A nanobody interface with a YCII-related domain

Let's begin with a glutamate. It sits on a strand of our target, a YCII-related domain-containing protein from Actinomycetes, and our starting nanobody surrounds it with hydrogen bonds from CDR2. Every structure and binding outcome here is computed rather than measured.

Here is the target: MREWWFTLYPEARPTAEQSDRFCGSDVLASGEIGWEQDPNGVCFPCTVAAPSLEDAVTWAAHRLRQETGVHIARVEIEMKMFD

And here is the starting binder: QVQLQESGGGLVQAGGSLRLSCAASERTFRAFYMGWFRQGPGKEREFAAAITRKLETTYYADSVKGRFTISRDNDKNTVYLQMNSLKPDDTAVYYCAAGGIGYSSGAIPEEYFDYWGQGTQVTVSS

Numbering runs sequentially along each chain, with no antibody scheme. Our glutamate is target Glu36, held by binder Thr52 and the backbone of binder Arg53, Lys54 and Leu55. CDR1 lies against target Trp5, while CDR3 reaches target Cys23 in a helix. Each round makes replacements in the best design so far, which we call the baseline.

1. We start in CDR3 with I101T and Y103F. Binder Ile101 has no steady partner, and Tyr103 rests against target Cys23. The variant ranks about the same, so the baseline stays. Thr101 also lacks a partner, while Phe103 meets target Cys23 and Trp35, suggesting that the tyrosine hydroxyl adds little here.

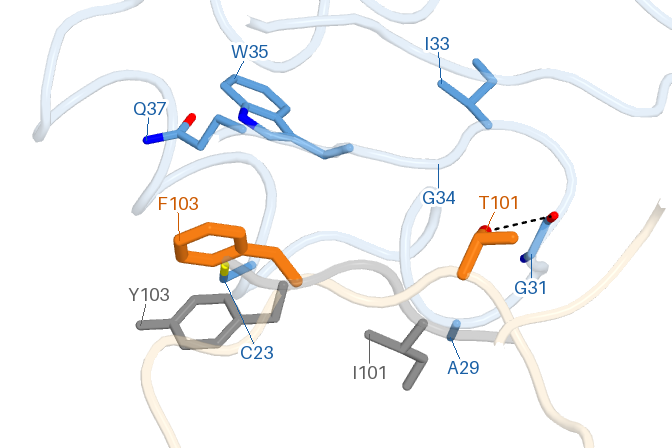
Y103F and I101T near target Cys23 and Trp35, with old side chains gray, new ones orange and target residues blue. These views use one predicted model apiece and draw its polar contacts as dashes; the text goes by what most predictions agree on, which may be fewer bonds.

2. Next come Y33H and L55D. Binder Tyr33 hydrogen-bonds to the backbone of target Trp35 and touches Glu36; binder Leu55 lies against target Glu36, Gln37 and Cys43. The pair is computed to be strongly unfavorable, and no reliable binding arrangement emerges. Aspartate near the target's acidic Glu36 and Asp38 may be repelled, though losing the tyrosine could also matter.

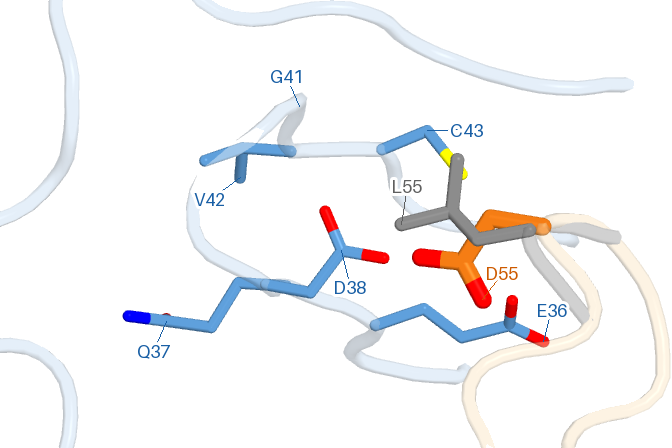
L55D, laid onto the baseline pose, beside target Glu36, Asp38 and Cys43.

3. Now take A31D, L55Y and G100F. Binder Ala31 contacts target Trp5, Leu55 occupies its patch beside target Glu36, and binder Gly100 has no regular contact. This design ranks far worse and cannot be placed on the target with confidence. Each replacement adds bulk, so crowding is plausible, but we cannot single one out.

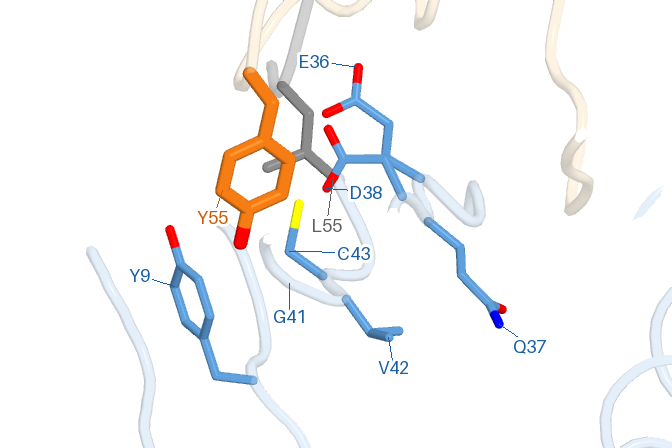
L55Y with target Tyr9, Glu36, Gln37 and Cys43.

4. Within CDR2, we try T52S and L55F, where both original residues hydrogen-bond to target Glu36. Predicted binding is essentially unchanged, and neither replacement is kept. Serine preserves the hydroxyl and its bond. Phenylalanine retains the backbone bond and meets target Gly41, Val42 and Cys43. Similar chemistry probably explains the tolerance.

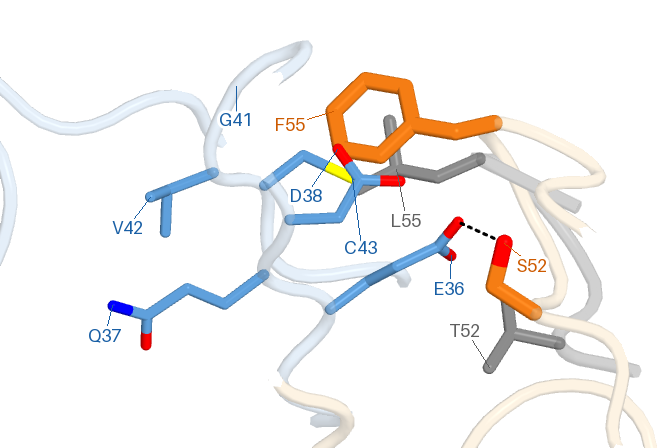
L55F and T52S around target Glu36, Gly41, Val42 and Cys43.

5. Consider R30H and G100R. Binder Arg30 leans on target Trp5 and forms a salt bridge with Glu78, but sits near the target's positive Lys80. Binder Gly100 has no steady partner. The modelled interface improves, and both replacements enter the baseline. His30 keeps the tryptophan contact, Arg100 grazes target Ala29 and Gly31, and binder Phe32 settles against target Ile33, Gly34 and Pro45. That added packing may help, although neither replacement is tested alone.

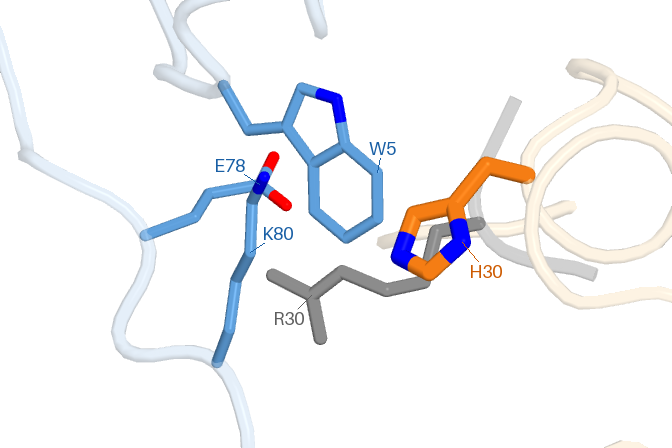
R30H beside target Trp5, Glu78 and Lys80.

6. From this baseline we make R27M, F32L and Y59T. Binder Arg27 pairs with target Glu3, Phe32 covers target Gly31 through Gly34 and Pro45, and binder Tyr59 skims target Gln37. The result ranks lower. The binder shifts, Met27 meets target Trp5, and Leu32 only brushes target Gly31. Losing the salt bridge, the aromatic packing or both is the likely cost.

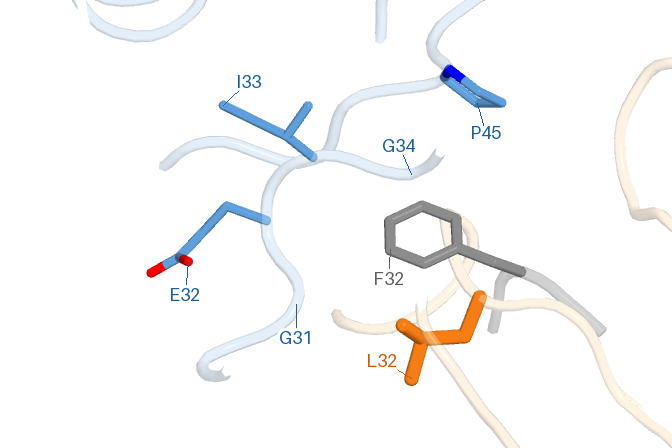
F32L with target Gly31, Ile33, Gly34 and Pro45.

7. L55F returns, now with Y103A. Binder Leu55 contacts target Glu36, Gln37 and Cys43; binder Tyr103 in this baseline contacts target Ser19, Trp35 and Gln37. The combination is predicted to weaken binding. Phe55 spreads onto target Asp38, where binder Thr57 loses its packing, and Ala103 hardly reaches target Trp35. Those losses may explain it, but we cannot divide the blame.

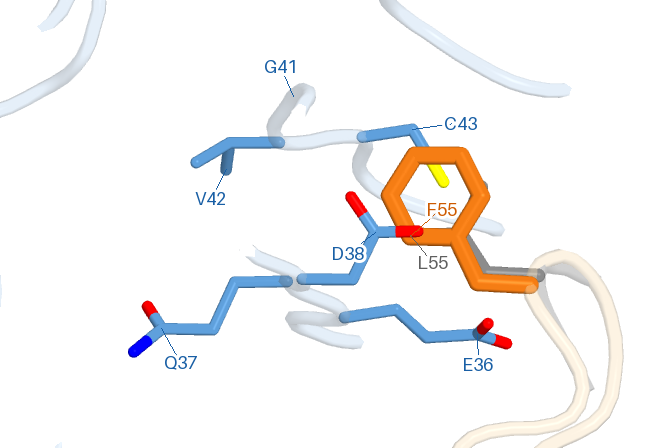
L55F near target Glu36, Asp38, Gly41 and Cys43.

8. What about L55G and T57V? Binder Leu55 rests on the target's Glu36 patch, and binder Thr57 hydrogen-bonds to target Asp38. The modelled interface deteriorates sharply, leaving no dependable pose. Glycine removes a packing side chain and loosens the backbone, while valine lacks threonine's hydroxyl, so either could undermine CDR2.

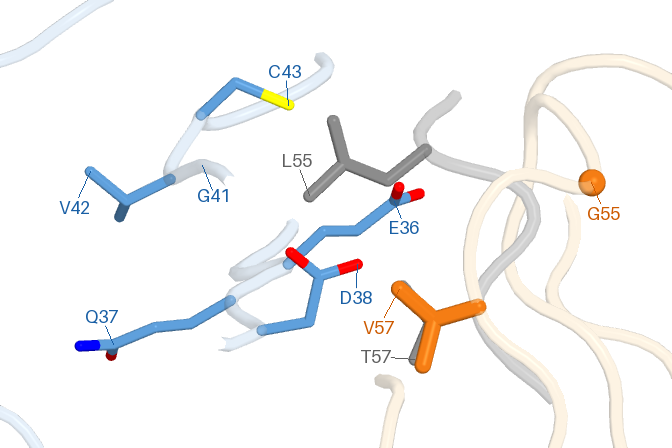
L55G and T57V, laid onto the baseline pose, beside target Glu36, Asp38 and Cys43.

9. We turn to T52K and Y103F. Binder Thr52 hydrogen-bonds to target Glu36, and Tyr103 lies against target Ser19, Trp35 and Gln37. This variant ranks far lower. In a shifted pose, Lys52 touches the glutamate without that bond, Phe103 trades target Gln37 for Cys23, and binder Phe32 loses packing. Since Y103F was tolerated earlier, suspicion falls on lysine, perhaps too long despite its complementary charge.

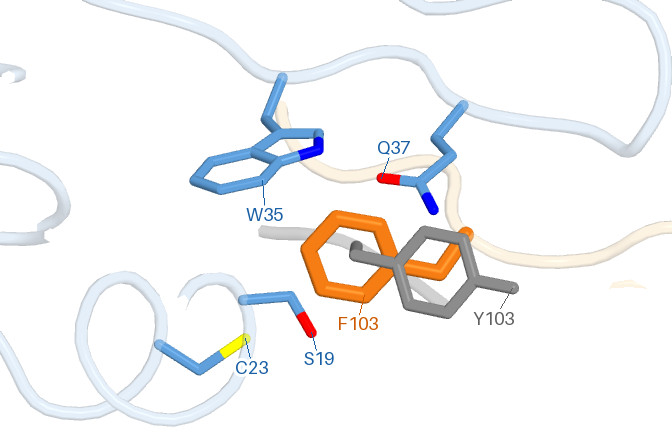
Y103F with target Ser19, Cys23, Trp35 and Gln37.

10. Here we have L55R and Y103S, replacing binder residues that both touch target Gln37 and its neighbors. The change is computed to be unfavorable. Arg55 does form a salt bridge with target Asp38, but Ser103 makes only glancing contacts, and binder Phe32 leaves target Ile33, Gly34 and Pro45. Apparently the new charge pair cannot repay the lost packing.

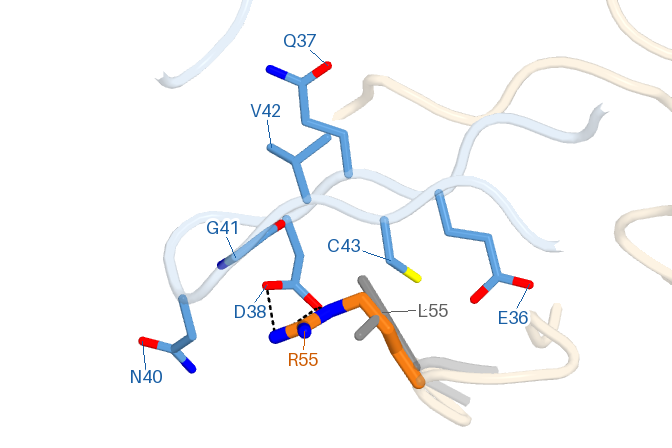
L55R beside target Glu36, Asp38, Gly41 and Cys43.

11. Next are H30M and R53E. Binder His30 rests on target Trp5; binder Arg53 bonds through its backbone to target Glu36 and pairs with Glu78. The design ranks worse. Met30 scarcely meets the tryptophan. Glu53 keeps the backbone bond but loses the salt bridge and brings negative charge close to target Glu36, so repulsion is a reasonable suspect.

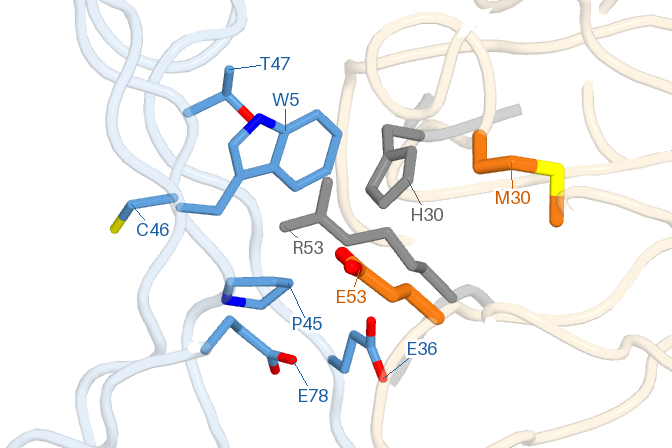
R53E and H30M with target Trp5, Glu36 and Glu78.

12. This round combines F32I, L55D and Y103L. The old binder residues lie, respectively, around target Gly31, Glu36 and Trp35. The replacements are predicted to weaken binding greatly, and no trustworthy complex results. Aspartate at binder position 55 again accompanies a large loss, consistent with repulsion, although two aromatic rings disappear as well.

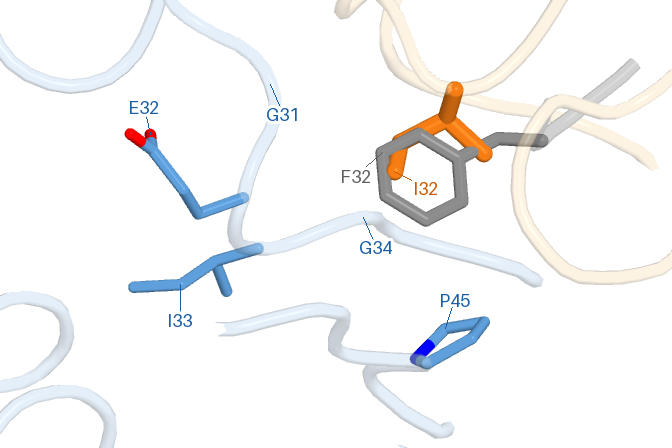
F32I near target Gly31, Ile33, Gly34 and Pro45.

13. Now we make Y59W and Y103T. Binder Tyr59 just reaches target Gln37, while Tyr103 contacts target Ser19, Trp35 and Gln37. The modelled interface deteriorates. Both new side chains merely brush the glutamine, and binder Phe32 loses packing. A new hydrogen bond from binder His30 to the backbone of target Cys46 seems insufficient compensation.

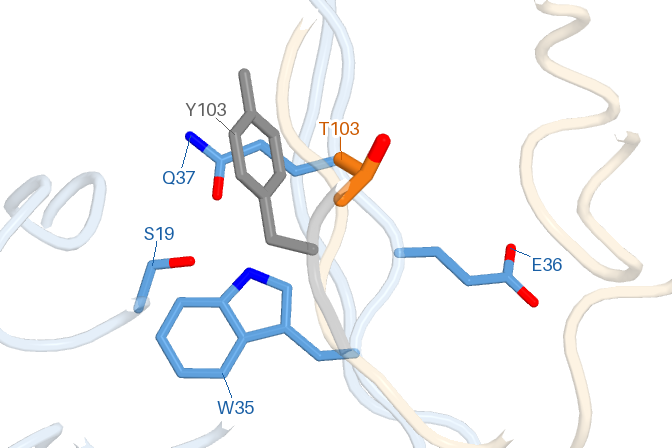
Y103T beside target Ser19, Trp35 and Gln37.

14. Take F32A, E56S and G102A. Binder Phe32 covers the target's Gly31 stretch, Glu56 grazes target Glu36, and Gly102 lightly touches target Phe22, Cys23 and Trp35. The variant ranks lower. The binder moves: Ala102 makes backbone hydrogen bonds with target Trp35 and Gln37, but binder Ala32 has little contact and Ser56 no steady partner. The missing ring may outweigh the new bonds.

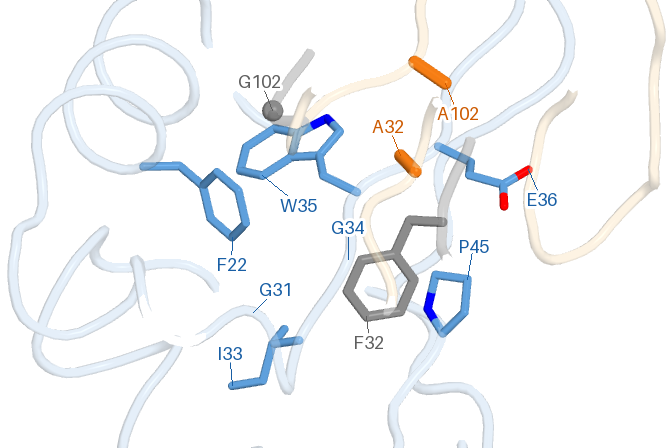
F32A and G102A with target Phe22, Gly31, Trp35 and Glu36.

15. We revisit F32L, alongside Y59Q and I101V. Binder Phe32 has its broad patch, Tyr59 skims target Gln37, and Ile101 skims target Phe22 and Trp35. This set is computed to be unfavorable. Val101 rests against target Phe22, but binder Gln59 has no stable contact and Leu32 only grazes target Gly31. Again, leucine appears unable to cover the surface that phenylalanine does.

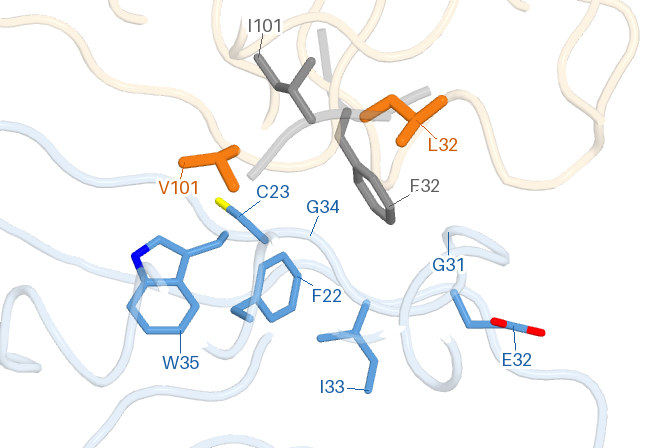
F32L and I101V near target Phe22, Gly31, Ile33 and Trp35.

16. Consider H30R, R53K and Y103A. Binder His30 contacts target Trp5, Arg53 engages target Glu36 and Glu78, and binder Tyr103 meets target Ser19, Trp35 and Gln37. The design ranks far better and becomes the baseline. Arg30 lies against target Trp5 and Thr47, and Lys53 keeps the backbone bond to target Glu36 without the salt bridge. Ala103 touches target Gln37 and hydrogen-bonds through its backbone to target Ser19. A smaller residue may let CDR3 sit closer, but Y103A also appeared in a lower-ranked design, so the credit belongs to the combination.

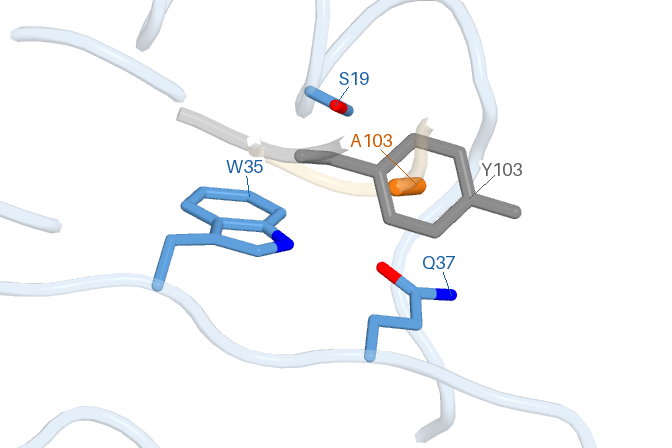
Y103A with target Ser19, Trp35 and Gln37.

17. We try R100L and I101W. Binder Arg100 now hydrogen-bonds to the backbone of target Phe22, Cys23 and Ser25 and touches Ala29; binder Ile101 brushes target Cys23. The pair is predicted to weaken binding substantially. Leu100 meets target Gly31 instead, Trp101 makes only light contacts, and CDR1 loses some packing. Leucine's side chain cannot donate hydrogen bonds, which probably matters, though tryptophan's bulk may contribute.

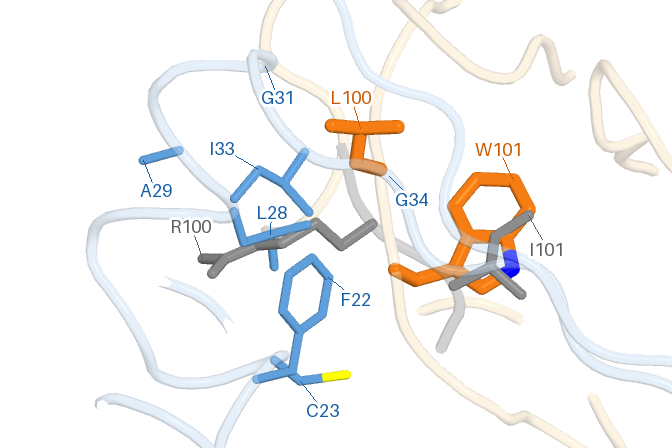
R100L and I101W beside target Phe22, Cys23, Leu28 and Gly31.

The best design is therefore the one from round 16, which ranks far higher than the start. It carries R53K, G100R and Y103A, with binder position 30 restored to arginine, and its interface is predicted with confidence.

Here is its sequence: QVQLQESGGGLVQAGGSLRLSCAASERTFRAFYMGWFRQGPGKEREFAAAITKKLETTYYADSVKGRFTISRDNDKNTVYLQMNSLKPDDTAVYYCAAGRIGASSGAIPEEYFDYWGQGTQVTVSS

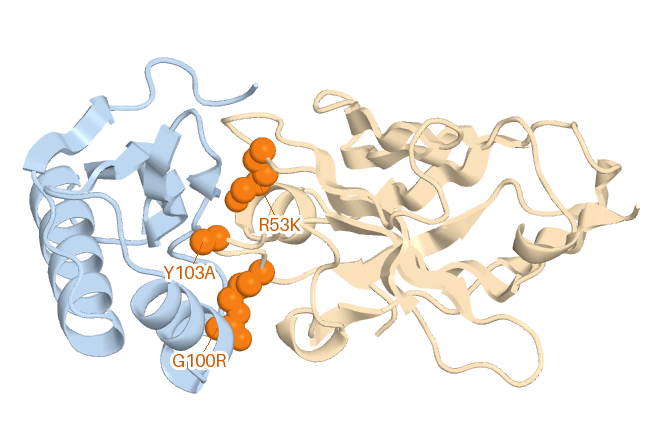
The whole final complex, with the target pale blue, the binder pale orange and side chains that differ from the start as orange spheres.

So what does this target want? The predictions favor a CDR2 whose backbone at positions 53 to 55 cradles target Glu36. Around it, they favor a small hydroxyl-bearing residue at binder position 52, a positive one at 53, and leucine at 55, with phenylalanine tolerated in one setting. Binder Thr57 supplies a hydrogen bond to target Asp38, and binder Lys54, never varied, pairs with target Glu76.

In CDR1, the favored design keeps aromatic Phe32 and Tyr33, with Arg27 facing target Glu3 and Arg30 against target Trp5. In CDR3, it offers arginine at 100 to the target backbone around Cys23 and, in this combination, alanine at 103.

Since replacements always came in groups, the cautions are inferences too. The predictions favor avoiding acidic residues at binder positions 53 and 55, glycine at 55, lysine at 52, and the loss of either the ring at 32 or the hydrogen-bonding arginine at 100.